# Mutating a nanobody against Arabidopsis Ribonuclease TUDOR 1

A phenylalanine on a β-strand, accompanied by aliphatic side chains and a nearby arginine-bearing loop, marked the site studied here. The target was the TNase-like domain of Ribonuclease TUDOR 1 from Arabidopsis thaliana, and the binder was a 119-residue nanobody.

Target sequence: RRIPAVVEYVLSGHRFKLYIPKITCSIAFSFSGVRCPGRGEPYSEEAISVMRRRIMQRDVEIEVETVDRTGTFLGSMWESRTNVATVLLEAGLAKMQTSFGADRIAEAHLLEQAERSAKNQKLKIWEN

Starting nanobody: ELQLVESGGGLVQAGGSLTVSCAASGFTSSNTTMGWSRQAPGKERELVAAIIGEGLTAYADTVKGRFTISRDNAKNTLYLQMNSLKPEDTAMYYCAKVVLVDDKWRYYWGQGTQVTVSG

In silico complex, binder last:
Amino acid sequence: RRIPAVVEYVLSGHRFKLYIPKITCSIAFSFSGVRCPGRGEPYSEEAISVMRRRIMQRDVEIEVETVDRTGTFLGSMWESRTNVATVLLEAGLAKMQTSFGADRIAEAHLLEQAERSAKNQKLKIWEN
Amino acid sequence: ELQLVESGGGLVQAGGSLTVSCAASGFTSSNTTMGWSRQAPGKERELVAAIIGEGLTAYADTVKGRFTISRDNAKNTLYLQMNSLKPEDTAMYYCAKVVLVDDKWRYYWGQGTQVTVSG
């Protein structure tokens, strides 16, 4: 079920600090099954910049799907009805985690199509 | 001083139910992410349920539908109701407080309470 959130901080292309107005609390949030390059890896800073421009200080909606072993809420995020993980995947700035399980991810087909498009075009992460 | 004290563990047959509790003191638990972690012998500790605010909850897939996290703000107490228990749920269960300080995760744990599922 989708709930309103405000992006307070972009920690990486796939990790965020979100404020949830309904409960007046902030949470650690990450995309289910989608990862951007880590700190110091190629394209890490570009992924952060893209997400900052897209969602920083904007109203978004999230769906919480699970929690990881460290206490980060995992799920999906939409801005202006766009699943924002598709923005990263289509640009070649993120990959889907094959070990996560597609049946655990909202709109997994849409995300897979976005990733396939970037792979076929050899964008960024896929350039070799 | 911050304290987290777990209780309610024990031996239970497969398919049974058990509720564990965590008494929190030294902070207001309703304003932070609280959770339950477990650690089985030879395994890494894993968070299985989390709650923040007035009821945003999430569960690890291995326990979803069987476990329910809740909180009593008047008693500053966190609960985990565990139903349909399986032998693989056998573990030490820890109450956890999780905070983001200066973009780093800080974790605080209690001493744990043992849950053993036989059968």

All structures were predicted, and every binding outcome was computed from them rather than measured. Numbering runs sequentially along each chain, without an antibody scheme.

In the starting model, the nanobody's CDR2 residues I52, L56 and A58 surrounded target F73, while CDR3 reached target L11, K17, A28 and T70. Framework residues E44 and D61 formed salt bridges with target R69 and R104. Each mutant was made from the best nanobody so far, called the working design.

## T33I+I52T

Relative to the starting design, T33I+I52T was predicted to bind worse. I52 in CDR2 had rested against target C25, I27 and F73, while T33 in CDR1 had only grazed that phenylalanine. The mutant could not be placed reliably, so its contacts offered no explanation, and the pair was dropped.

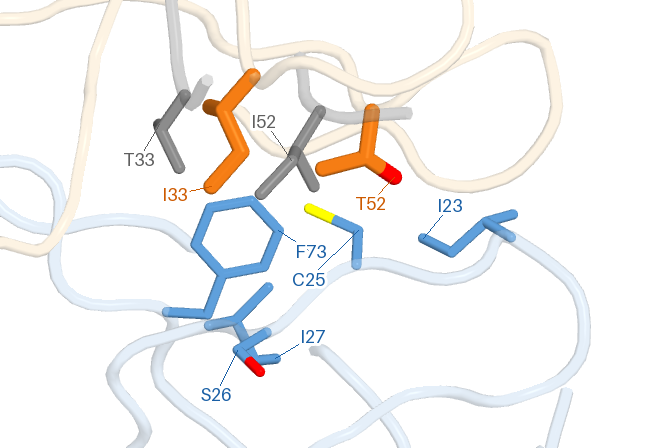
T33I+I52T is shown with old side chains in gray, new ones in orange, and target I23, C25, S26, I27 and F73 in blue. Here and below, any dashes link polar atoms that lie close in one sampled model; only those that persist from model to model count as bonds in the text.

## E54F+W105I

Binding was modelled for E54F+W105I, and the pair helped. In CDR2, F54 lay against target I23, which the glutamate had hardly reached. In CDR3, I105 kept the tryptophan's contact with target A28 and added G71. Either change could have improved the nonpolar fit, and both entered the working design.

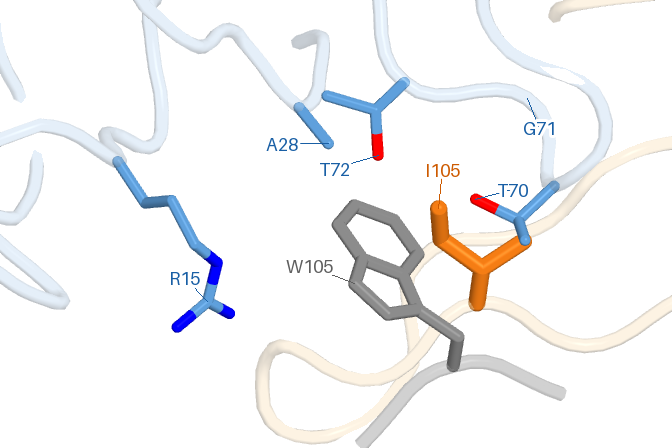
W105I is shown with target R15, A28, T70, G71 and T72.

## F54G

Predicted affinity for F54G showed a probable decline from the working design. Glycine gave up most of the contact with target I23, and binder T33 and L47 lost their packing on target F73 and R69. New backbone hydrogen bonds elsewhere apparently did not compensate, so F54 stayed.

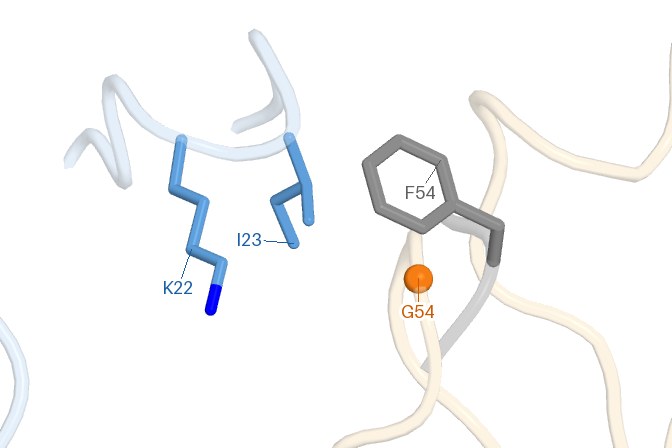
F54G is shown with target K22 and I23.

## S30I

Compared with the working design, S30I was expected to bind worse. Neither side chain at this CDR1 position held a lasting contact with the target. Binder Y107 lost a hydrogen bond to the backbone of target G71, but the link to so indirect a change was unclear. Serine was retained.

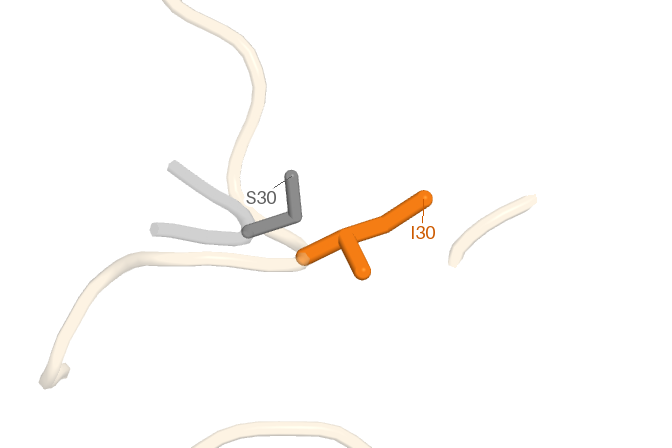
S30I is shown with no target residue near enough to draw.

## F54W+A58F

When binding was computed for F54W+A58F, the pair hurt it badly. F54 had leaned on target I23, and A58 had fitted against target T66, V67 and F73. With both CDR2 side chains enlarged, no dependable complex emerged. Crowding was a plausible cause, though neither mutation was tested alone, and both were discarded.

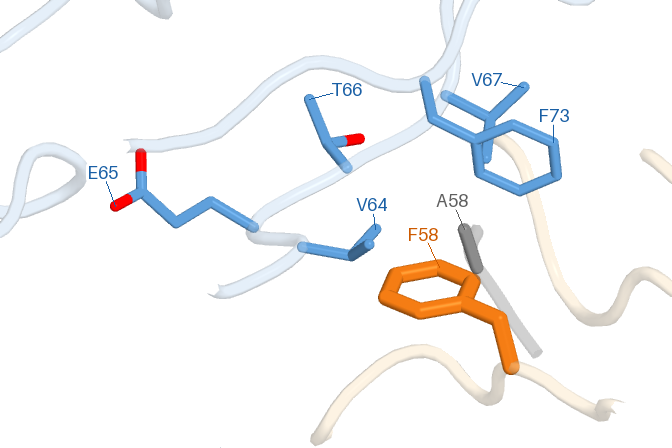
A58F is shown with target V64, E65, T66, V67 and F73.

## F54G+V98L

Predicted affinity for F54G+V98L improved on the working design. G54 again kept only a faint contact with target I23, while L98 in CDR3 just reached target G71, where valine had made no stable contact. Because F54G alone had probably hurt the same parent, the gain pointed to the longer leucine, although its light contact explained little. Both mutations were carried forward.

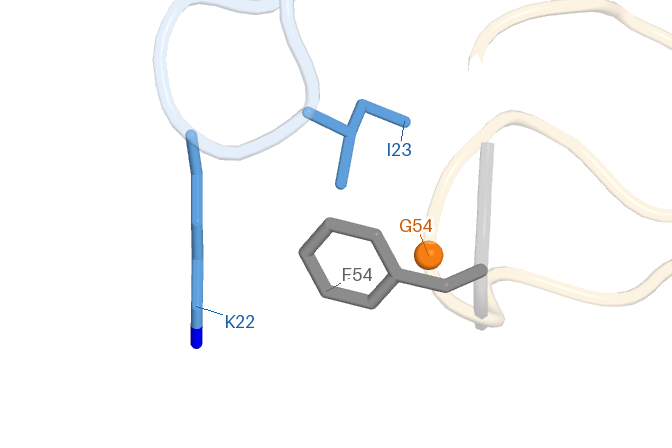
F54G is shown beside target K22 and I23.

## T33V+G54E

Relative to the working design, T33V+G54E was predicted to bind about the same. Valine, similar in shape to threonine, preserved the contact with target F73. Glutamate, like glycine, only brushed the nonpolar target I23. The pair was not adopted.

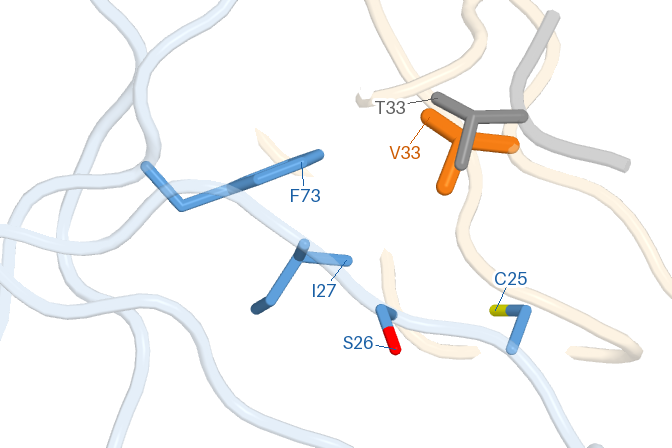
T33V is shown with target C25, S26, I27 and F73.

## N31T+A50W

Binding was modelled for N31T+A50W, which harmed it severely. N31 in CDR1 had skimmed target T24 and C25, and A50 in CDR2 had sat directly against target F73. The mutant had no trustworthy placement and was dropped. Tryptophan may have overfilled the alanine's space, but N31T could not be excluded as a cause.

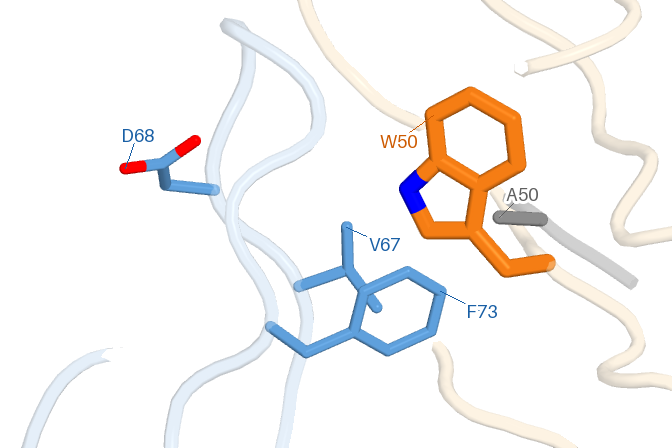
A50W is shown with target V67, D68 and F73.

## I105Y

Computed affinity for I105Y rose above that of the working design. Tyrosine covered target A28 and G71, as isoleucine had, and binder D103 gained a salt bridge with target R15. A flat ring with a hydroxyl may suit these small residues and their accessible backbone, whereas the original, bulkier tryptophan had packed only against A28. Y105 was kept.

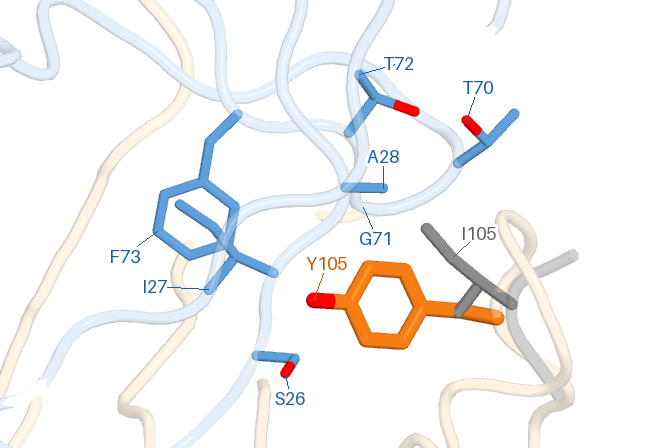
I105Y is shown with target residues including I27, A28, G71 and F73.

## I52T

Against the working design, I52T was predicted to bind better. Threonine retained contacts with target I23, C25 and F73 and gave up I27. Its smaller branched side chain may have let CDR2 settle more comfortably. The earlier setback with T33I+I52T could therefore have reflected T33I or the different parent. T52 joined the working design.

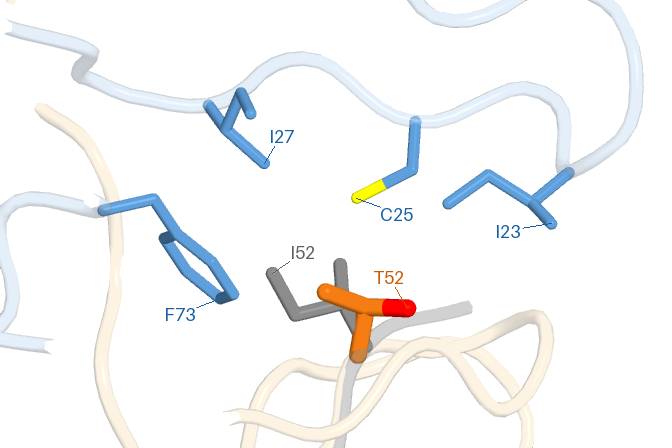
I52T is shown with target I23, C25, I27 and F73.

## V99D

Binding was computed for V99D, which neither helped nor hurt. This CDR3 position made no persistent target contact with either side chain. Nearby, binder D102 gained a backbone hydrogen bond to target K17 while D103 lost its salt bridge with target R15, perhaps an even trade. V99 remained.

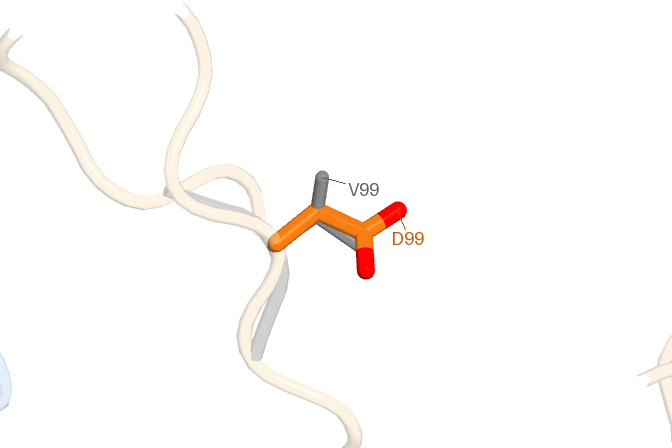
V99D is shown with no target residue within drawing range.

## D102G+Y107F

Predicted affinity for D102G+Y107F edged slightly above the working design. In CDR3, G102 made a backbone hydrogen bond to target K17, which aspartate had scarcely touched. F107 stayed against target T70 but, lacking a hydroxyl, lost the hydrogen bond to its backbone. That bond thus appeared dispensable, and both mutations were kept.

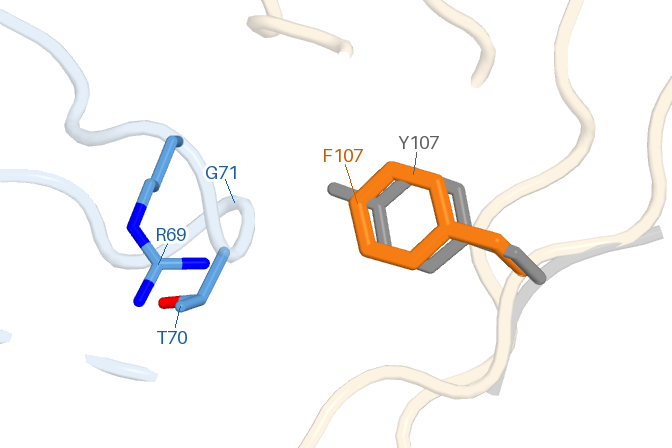
Y107F is shown with target R69, T70 and G71.

## T52F+Y105I

Relative to the working design, T52F+Y105I was expected to bind far worse. F52 exchanged target C25 for I27, and I105 lacked the hydrogen bond that Y105 by then made to the backbone of target A28. Binder L56 also lost contact with target I3, I23 and V64, suggesting that CDR2 had shifted. The pair was rejected.

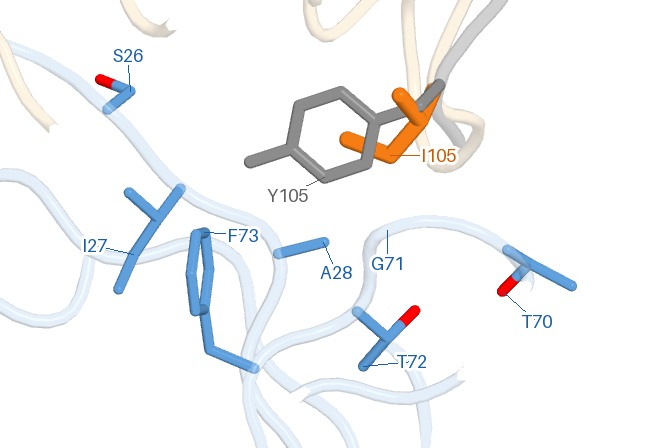
Y105I is shown with target residues including I27, A28, G71 and F73.

## T52F

Binding was modelled for T52F alone, which hurt it greatly even with Y105 in place. The ring met target I27 and F73 but lost threonine's contacts with I23 and C25. Binder L47, L56 and D61 also lost packing contacts. Phenylalanine was probably too large for this position, and T52 stayed.

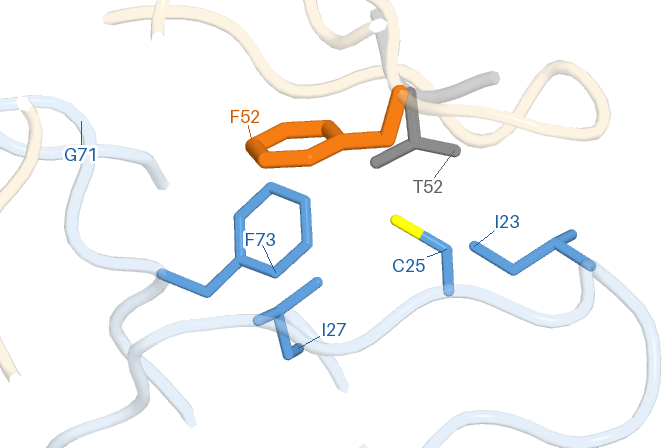
T52F is shown with target I23, C25, I27, G71 and F73.

## S29F+K104E

Computed affinity for S29F+K104E showed no real departure from the working design. Neither position 29 in CDR1 nor 104 in CDR3 engaged the target consistently, before or after. That probably explained why added bulk and a reversed charge mattered so little. Neither was retained.

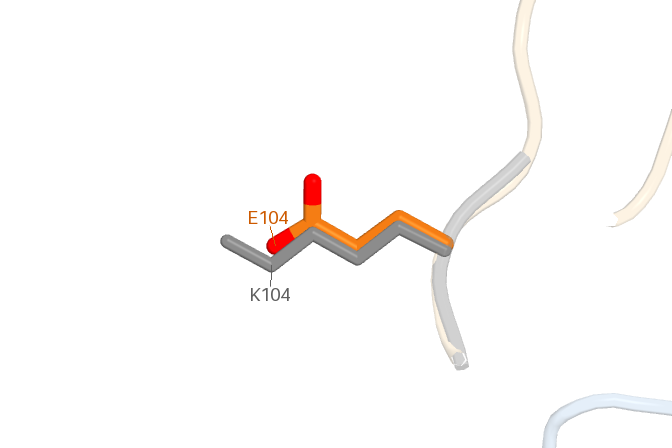
K104E is shown with no target residue close enough to include.

## L100N+Y105F

Compared with the working design, L100N+Y105F was predicted to bind far worse. L100 in CDR3 had spanned target K17, S26 and I27, whereas the polar asparagine merely grazed K17. F105 still touched target A28 but lost the hydrogen bond to it and the contact with G71. Either mutation could have been costly, and both were dropped.

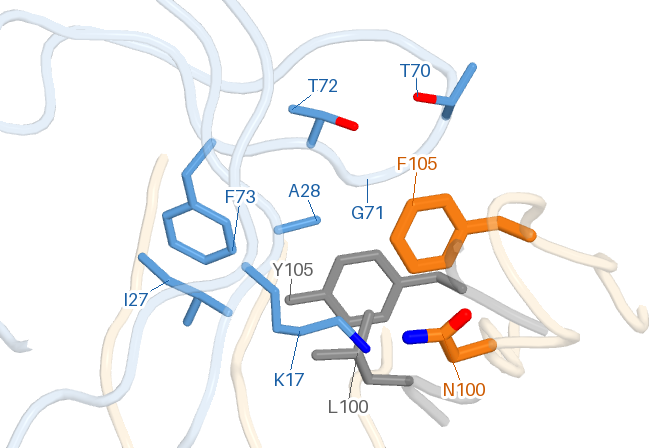
L100N+Y105F is shown with target residues including K17, I27, A28 and G71.

## L56T

When binding was computed for L56T, the mutation hurt it sharply. This CDR2 leucine had bridged target I3, I23, V64 and F73, and without it no reliable binding orientation was found. Threonine was probably too short and polar to cover that hydrophobic patch, so L56 was retained.

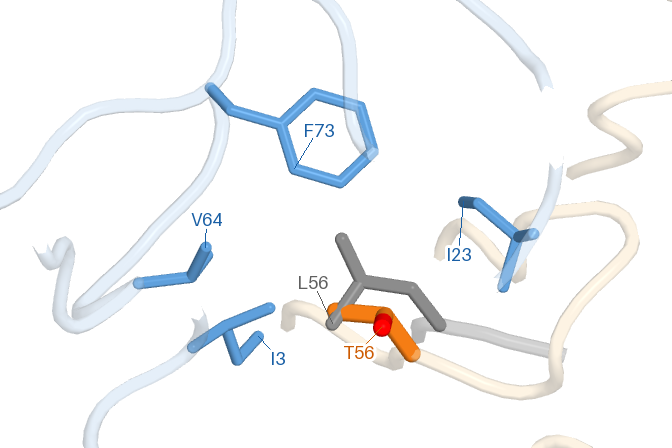
L56T is shown with target I3, I23, V64 and F73.

## G102D

Predicted affinity for G102D stayed about level with the working design. Restoring aspartate removed the backbone hydrogen bond to target K17, while new hydrogen bonds reached target T24 and R15. This hinted that glycine had contributed little to the slight gain from D102G+Y107F. G102 remained in place.

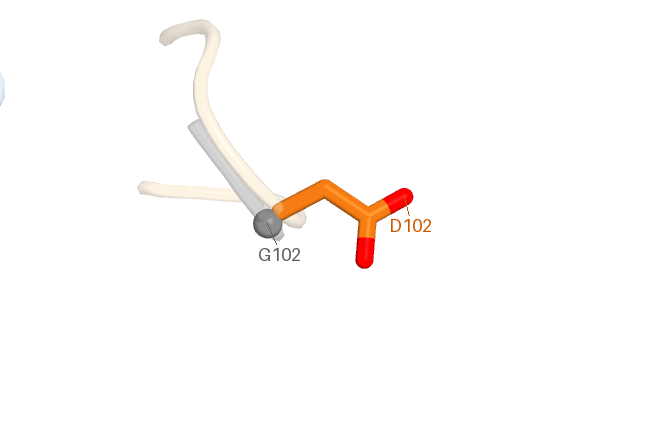
G102D is shown with no target residue near enough to appear.

## R106Y+F107H

Relative to the working design, R106Y+F107H was expected to bind about the same. Position 106 in CDR3 had no sustained target contact in either form. H107 lay against target T70 and restored a hydrogen bond to its backbone, again suggesting that this bond mattered little. The pair was not adopted.

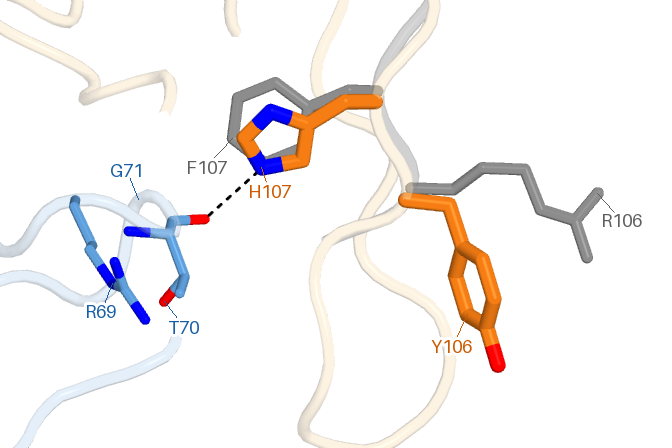
R106Y+F107H is shown with target R69, T70 and G71.

## The final design

The best design overall was E54G+I52T+V98L+D102G+W105Y+Y107F, which had a confidently modelled interface and was predicted to bind far better than the start.

Final nanobody: ELQLVESGGGLVQAGGSLTVSCAASGFTSSNTTMGWSRQAPGKERELVAAITGGGLTAYADTVKGRFTISRDNAKNTLYLQMNSLKPEDTAMYYCAKLVLVGDKYRFYWGQGTQVTVSG

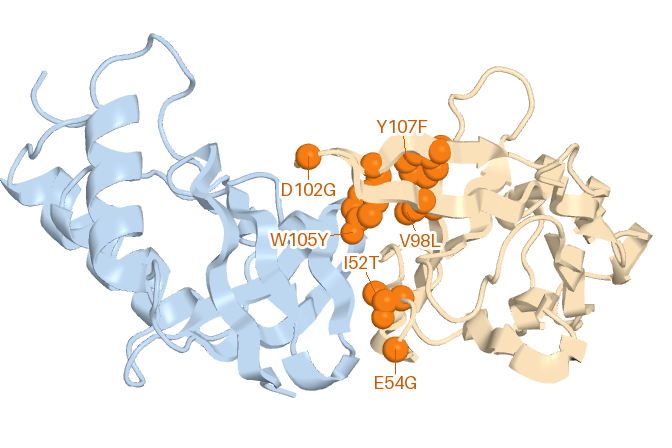
The final complex is shown with the target in pale blue, the binder in pale orange, and side chains that differ from the start as orange spheres.

## What the predictions favored

Around target F73, the predictions favored a compact CDR2 surface. Binder L56 covered the hydrophobic patch, threonine outperformed larger residues at 52, and alanines remained at 50 and 58. Beside them, binder L47 rested on target V67 and R69, Y59 and K64 hydrogen-bonded to target T66 and E65, and D61 paired with target R104, although these four binder positions were never varied.

In CDR3, the models favored leucine at 98, a nonpolar L100 across target K17, S26 and I27, and tyrosine at 105 to cover target A28 and G71 while bonding to the backbone. Binder D103 supplied a salt bridge to target R15, and several aromatic rings served at 107 against target T70.

The clearest changes to avoid were phenylalanine at 52 and a short polar residue at 56, with a smaller predicted penalty for isoleucine at 30. Large aromatics at 50 or 58 also looked unfavorable, as did losing L100 together with the Y105 hydroxyl, though that evidence came only from paired mutations.